Target, a bacterial polymerase beta nucleotidyltransferase domain-containing protein: MTLLQRLDRERVERREALRLEVRQQLRDVLRRLNPASEVVIFGSVAEPFHFTETSDIDLALAAEPAGLSIYQLTGLLAEEMGRPVDVILLSECRFRDRILEEGELWTLPR

Starting binder, a nanobody (VHH): DVQLQESGGGLVQAGGSLRLSCAASGSINGFDILGWWRQAPGKEREFVARIIVPGKPDLADSVKGRFTISIDSAENTLALQMNRLKPEDTAVYYCFAAYGYEYWGQGTQVTVSS

The site combined strand residues (Glu38, Leu105, Thr107), helical residues (Arg96, Leu100) and loops around Ser37, Ala62, Ser91 and the target's C-terminal Arg110. The nanobody met it with all three CDR loops and part of its framework. Numbering is sequential along each chain and follows no antibody scheme.

All structures and binding effects were computed, and none was measured. Each trial mutated the best design so far, the incumbent, and was judged against it.

## Trial 1: Pro54

Pro54, a CDR2 residue without stable target contact, was changed to Asn. Predicted binding was improved, and the variant became the incumbent. Asn54 found no lasting partner either, and some contacts with target Arg96 and Thr107 disappeared elsewhere, so the interface did not explain the gain.

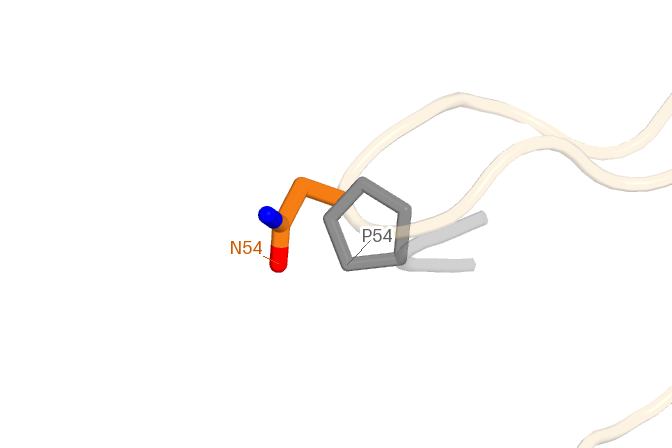
Pro54 to Asn, with the old side chain gray and the new orange; target residues, blue in close-ups, were too distant to draw. Throughout, dashed lines are the polar contacts of just the one model drawn; the text counts only contacts that most of the models share.

## Trial 2: Asp32 and Tyr101

Asp32 to Ile in CDR1 was paired with Tyr101 to Ala in CDR3. The aspartate had formed a salt bridge with target Arg96 and touched Leu100, while the tyrosine had rested against target Glu64.

The pair was expected to enhance affinity and was kept. Ile32 settled among target Ala62, Leu90, Ser91, Arg96 and Leu100, whereas Ala101 only grazed the surface. This patch, with its leucines and the aliphatic stem of an arginine, may suit a hydrocarbon better than a carboxylate, although neither mutation was tested alone.

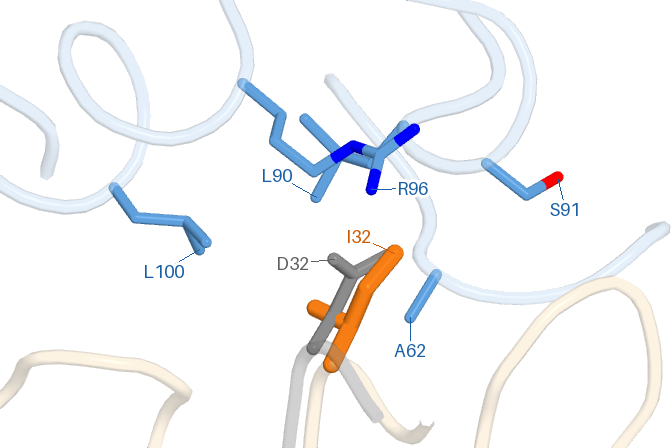
Asp32 to Ile among target Ala62, Leu90, Ser91, Arg96 and Leu100.

## Trial 3: Tyr99 and Gly100

CDR3 received Tyr99 to Trp and Gly100 to Tyr. Tyr99 had leaned on target Ser91, and Gly100 had made backbone hydrogen bonds with target Ala62 and Glu64. Predicted binding was greatly reduced. The backbone bonds survived and both new rings reached Ser91, but binder Ile32 lost contact with that serine, suggesting crowding.

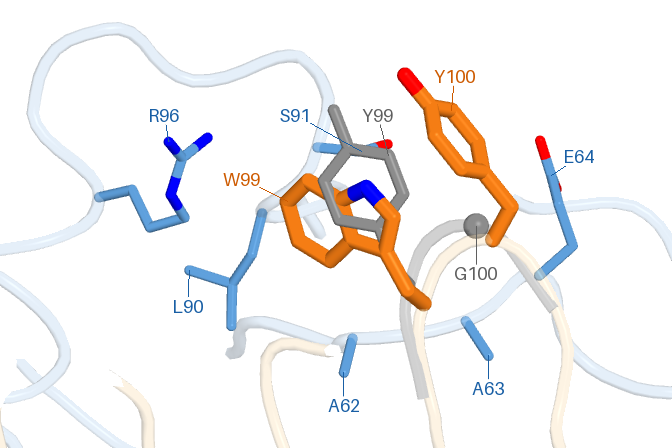
Tyr99 to Trp and Gly100 to Tyr near target Ala62, Glu64, Ser91 and Arg96.

## Trial 4: Ala98

Ala98 to Ser added a hydroxyl to a CDR3 residue that had just brushed target Ala62. The mutation was predicted to be deleterious. Serine made only glancing contact with target Ala62 and Ala63; its hydroxyl may have given up water without finding a replacement partner.

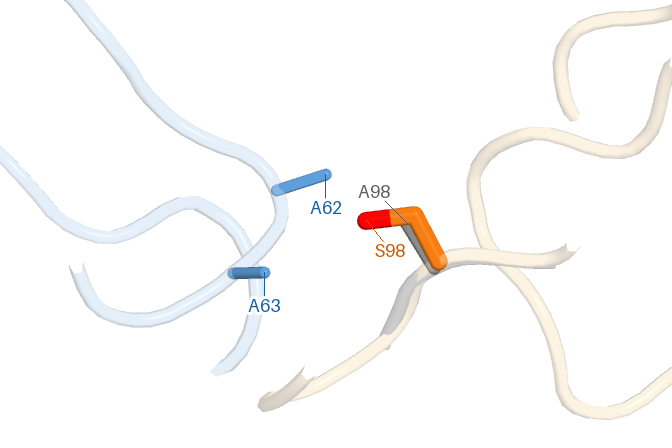
Ala98 to Ser beside target Ala62 and Ala63.

## Trial 5: Phe96, Tyr99 and Glu102

This trial combined Phe96 to Tyr, Tyr99 to Leu and Glu102 to Gln in CDR3. Phe96 had lain against target Ser37, Glu102 had hydrogen-bonded to that serine's backbone and side chain, and Tyr99 had touched target Ser91.

The combination was expected to reduce affinity sharply. Tyr96 gained a hydrogen bond to target Glu38, but Leu99 and Gln102 scarcely engaged the target. Losing the bonds to Ser37 was a plausible cause, since an amide accepts hydrogen bonds less strongly than a carboxylate, but the mutations' effects could not be separated.

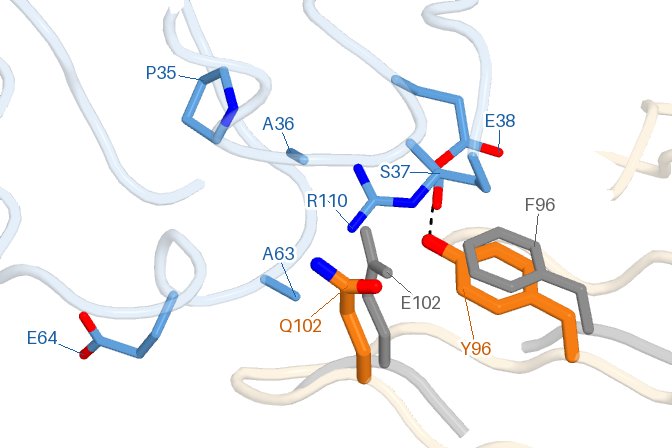
Phe96 to Tyr and Glu102 to Gln around target Ser37 and Glu38.

## Trial 6: Arg50

Arg50 in CDR2, salt-bridged to target Glu38 and lying against Leu105, was changed to Lys. Predicted binding was much reduced. Lysine kept both interactions and hydrogen-bonded to target Thr107, but the backbone bond between binder Arg45 and target Arg110 was lost. Charge alone seemed insufficient; arginine's reach and flat guanidinium group may have helped position the wider interface.

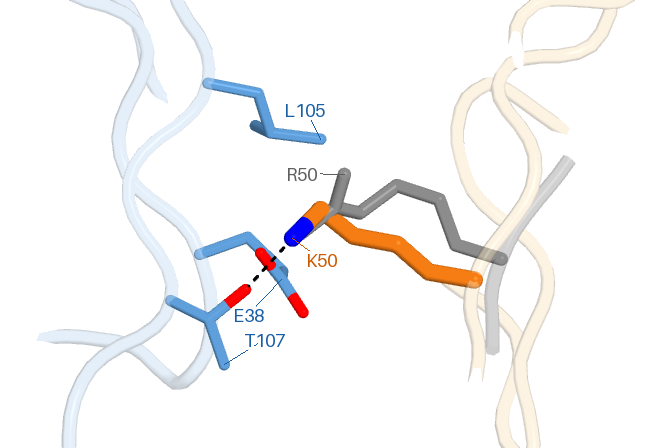
Arg50 to Lys with target Glu38, Leu105 and Thr107.

## Trial 7: Ile32, Ile33 and Phe96

The mutations were Ile32 to Phe, Ile33 to Asn and Phe96 to Thr. On the target, the old residues had covered the Leu90 patch, Glu38 and Ala62, and Ser37, respectively. The set was predicted to be strongly deleterious, and no reliable binding geometry emerged. Reshaping these nonpolar side chains together may have spoiled the fit.

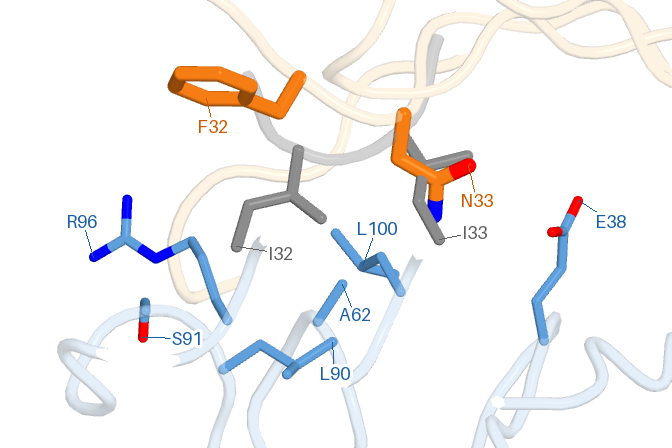
Ile32 to Phe and Ile33 to Asn, overlaid on the incumbent's pose near target Glu38, Ala62 and Leu90.

## Trial 8: Asn54 and Glu102

Asn54 to Asp accompanied Glu102 to Tyr. Asn54 had only skimmed target Asp97, whereas Glu102 had hydrogen-bonded to target Ser37. Expected affinity fell steeply, and the nanobody could not be placed with confidence. Removal of the carboxylate at 102 was again a suspect, though not an isolated one.

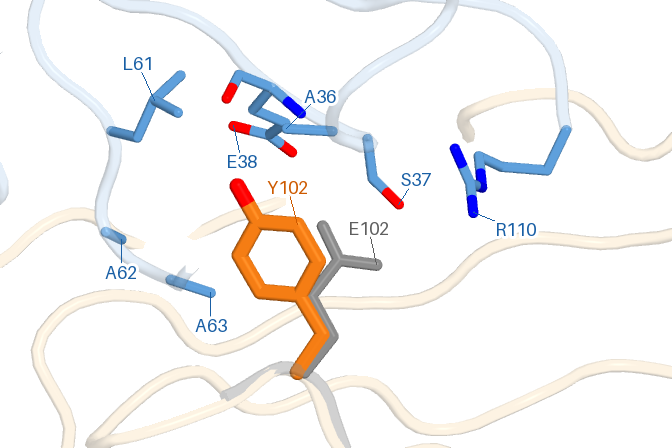
Glu102 to Tyr, overlaid on the incumbent's pose near target Ser37 and Ala63.

## Trial 9: Leu34, Ile52 and Pro57

Leu34 to Val in CDR1 came with Ile52 to Leu and Pro57 to Lys in CDR2. Only Ile52 had made steady contact, against target Leu100 and Leu105. Together they were predicted to be beneficial, and all were carried forward.

Leu52 touched those leucines more lightly, while Val34 and Lys57 had no consistent partner. The contacts did not account for the gain, which may have reflected altered loop conformation.

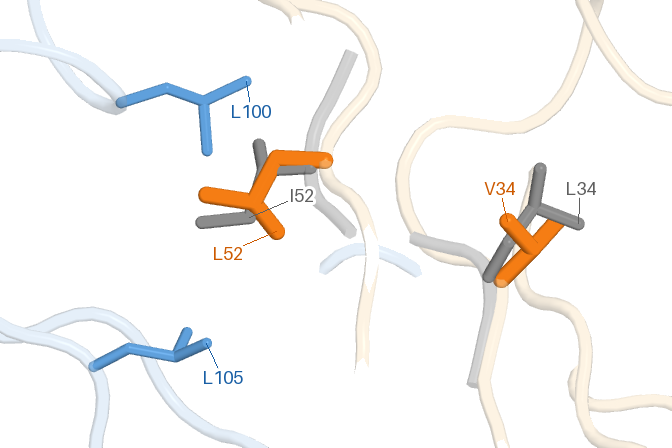
Ile52 to Leu and Leu34 to Val, with target Leu100 and Leu105.

## Trial 10: Ala98

Ala98, still in marginal contact with target Ala62, was changed to Leu. This was expected to reduce affinity substantially. Leucine pressed against Ala62, but binder Ile33 lost its own contact there, and framework contacts with target Glu38 and Pro109 lapsed. Taken with the serine result, this suggested a space suited to a small nonpolar residue.

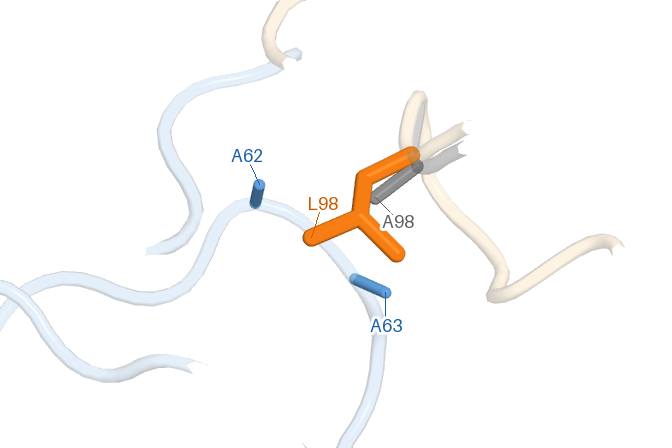
Ala98 to Leu beside target Ala62 and Ala63.

## Trial 11: Lys56

Lys56 to Arg altered a CDR2 residue that had hydrogen-bonded to the backbone of target Glu101. Predicted binding was essentially unchanged, and the incumbent stayed. Arginine gave up the bond and lay loosely by target Leu100, Gly103 and Leu105, so that bond probably contributed little.

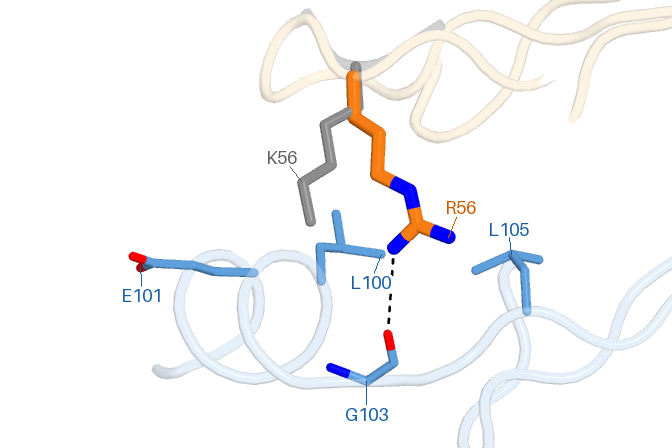
Lys56 to Arg near target Leu100, Glu101, Gly103 and Leu105.

## Trial 12: Ala98, Tyr99 and Gly100

Ala98 to Lys, Tyr99 to Ser and Gly100 to Ala rewrote the CDR3 segment facing target Ala62, Glu64 and Ser91. Predicted binding was severely reduced, with no dependable model of the complex. Lysine may have been too large, or the loop may have needed glycine's backbone freedom.

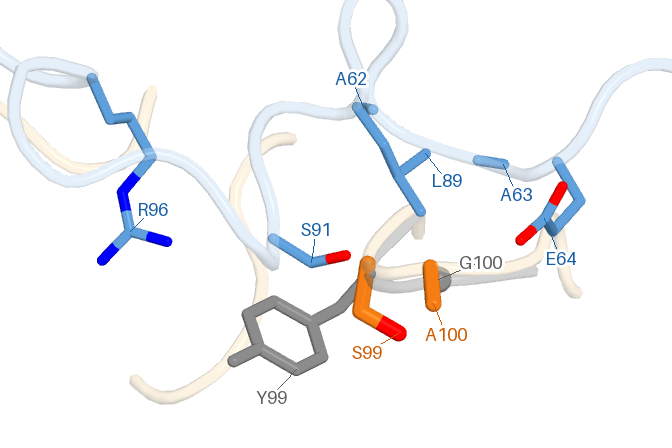
Tyr99 to Ser and Gly100 to Ala, overlaid on the incumbent's pose near target Ala62, Glu64 and Ser91.

## Trial 13: Ile32, Val53 and Ala101

Ile32 to Asp was joined by Val53 to Ser and Ala101 to Lys. Ile32 had occupied the target's Leu90 patch; the others had brushed target Leu100 and the Ala62 loop, respectively. The mutations were predicted to be highly deleterious and left the pose uncertain. The result was consistent with a nonpolar preference at binder position 32, without proving it.

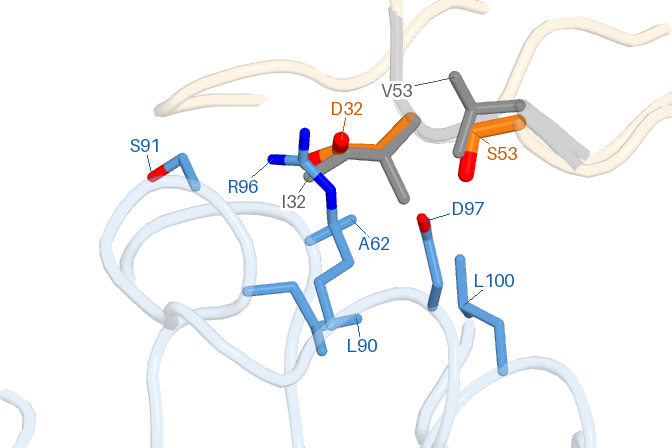
Ile32 to Asp and Val53 to Ser, overlaid on the incumbent's pose near target Leu90, Arg96 and Leu100.

## Trial 14: Arg50 and Asn54

Arg50 to Ser replaced the salt-bridge partner of target Glu38, and Asn54 to Thr changed a residue lightly touching target Leu100 and Glu101. A large reduction in affinity was expected. No trustworthy pose was obtained, but serine, short and neutral, probably could not substitute for arginine.

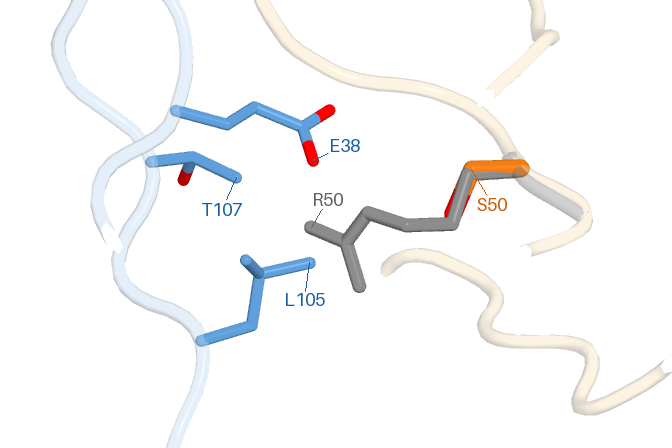
Arg50 to Ser, overlaid on the incumbent's pose near target Glu38, Leu105 and Thr107.

## Trial 15: Arg50, Asn54 and Ala98

Arg50 to Ser was next combined with Asn54 to Tyr and Ala98 to Leu. Arg50 had engaged target Glu38 and Leu105, Asn54 had bordered target Leu100 and Glu101, and Ala98 had grazed target Ala62. Predicted binding was greatly reduced, and the arrangement of the complex remained unresolved. Leu98 had already been unfavorable alone, so little could be inferred about Tyr54.

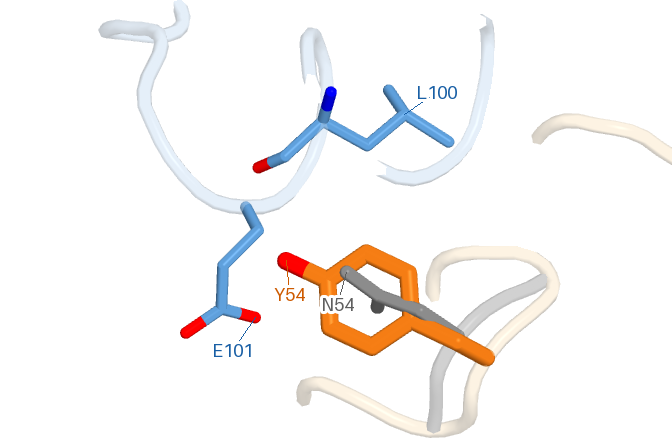
Asn54 to Tyr, overlaid on the incumbent's pose near target Leu100 and Glu101.

## Trial 16: Arg50

Arg50 to Ile, made alone, changed the residue spanning target Glu38 and Leu105. It was predicted to be strongly deleterious. Isoleucine retained the Leu105 contact but lost the salt bridge, and binder Glu102 now lay close to target Glu38. Arginine may therefore also have offset repulsion between these acids.

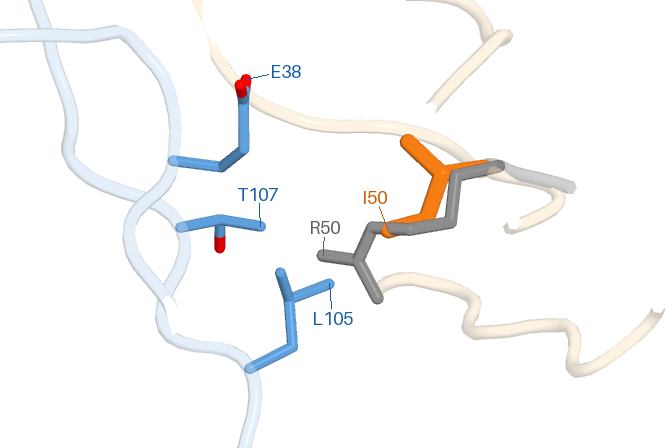
Arg50 to Ile with target Glu38, Leu105 and Thr107.

## Trial 17: Tyr99

Tyr99 to Trp enlarged the ring resting on target Ser91, this time with binder Gly100 intact. The mutation was expected to reduce affinity. Tryptophan reached target Arg96 as well as Ser91, so contacts alone did not explain the loss; its bulk may have been awkward to accommodate.

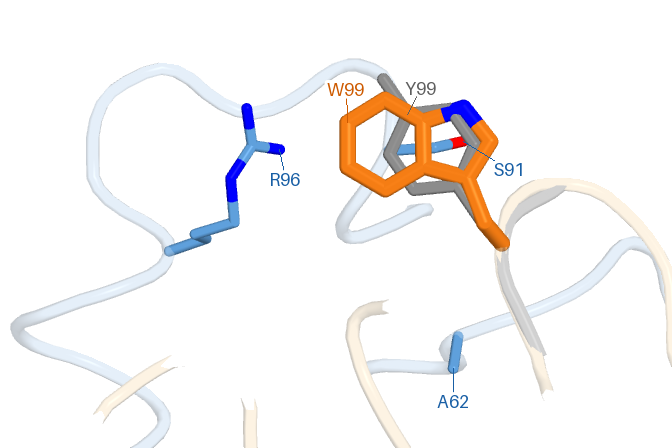
Tyr99 to Trp near target Ala62, Ser91 and Arg96.

## Trial 18: Tyr99

Tyr99 to Gln exchanged the ring against target Ser91 for a flexible amide. The change was predicted to be roughly neutral and was not adopted. Glutamine hardly touched target Ala62 and Ser91, implying that the aromatic contact was dispensable.

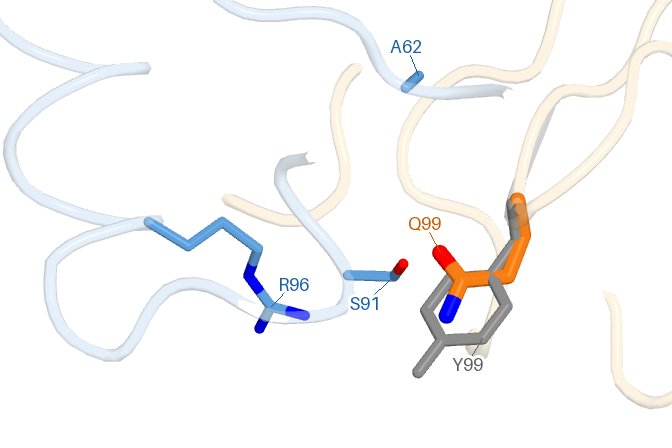
Tyr99 to Gln near target Ala62, Ser91 and Arg96.

## The final design and the target's preferences

The best design was the incumbent established in trial 9: DVQLQESGGGLVQAGGSLRLSCAASGSINGFIIVGWWRQAPGKEREFVARILVNGKKDLADSVKGRFTISIDSAENTLALQMNRLKPEDTAVYYCFAAYGAEYWGQGTQVTVSS

It carried Asp32 to Ile, Leu34 to Val, Ile52 to Leu, Pro54 to Asn, Pro57 to Lys and Tyr101 to Ala. Predicted binding was greatly improved over the start, and the interface was modelled with confidence.

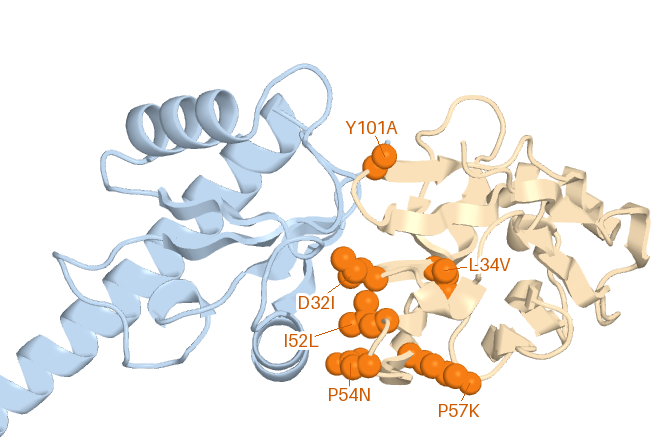
The final complex, with the target pale blue, the binder pale orange and side chains differing from the start as orange spheres.

The predictions favored arginine at binder position 50, against target Glu38 and Leu105, where neither lysine's charge nor isoleucine's hydrophobicity sufficed. With support only from combined mutations, they also favored an aliphatic residue at 32 for the target's Leu90 and Leu100 patch, glutamate at 102 for target Ser37, and glycine at 100, whose backbone paired with target Ala62 and Glu64. Binder Ile33 and Phe96 added nonpolar contact, while framework Trp37, Glu44, Arg45, Phe47 and Trp104, never mutated, held the target's C-terminal stretch.

Elsewhere on the binder, position 56 tolerated arginine and 99 tolerated glutamine, and the favored designs had alanine at 101 and shed the CDR2 prolines. The predictions argued against replacing Arg50, adding polarity or bulk at Ala98, or enlarging Tyr99 to tryptophan, even when the new side chain gained a contact.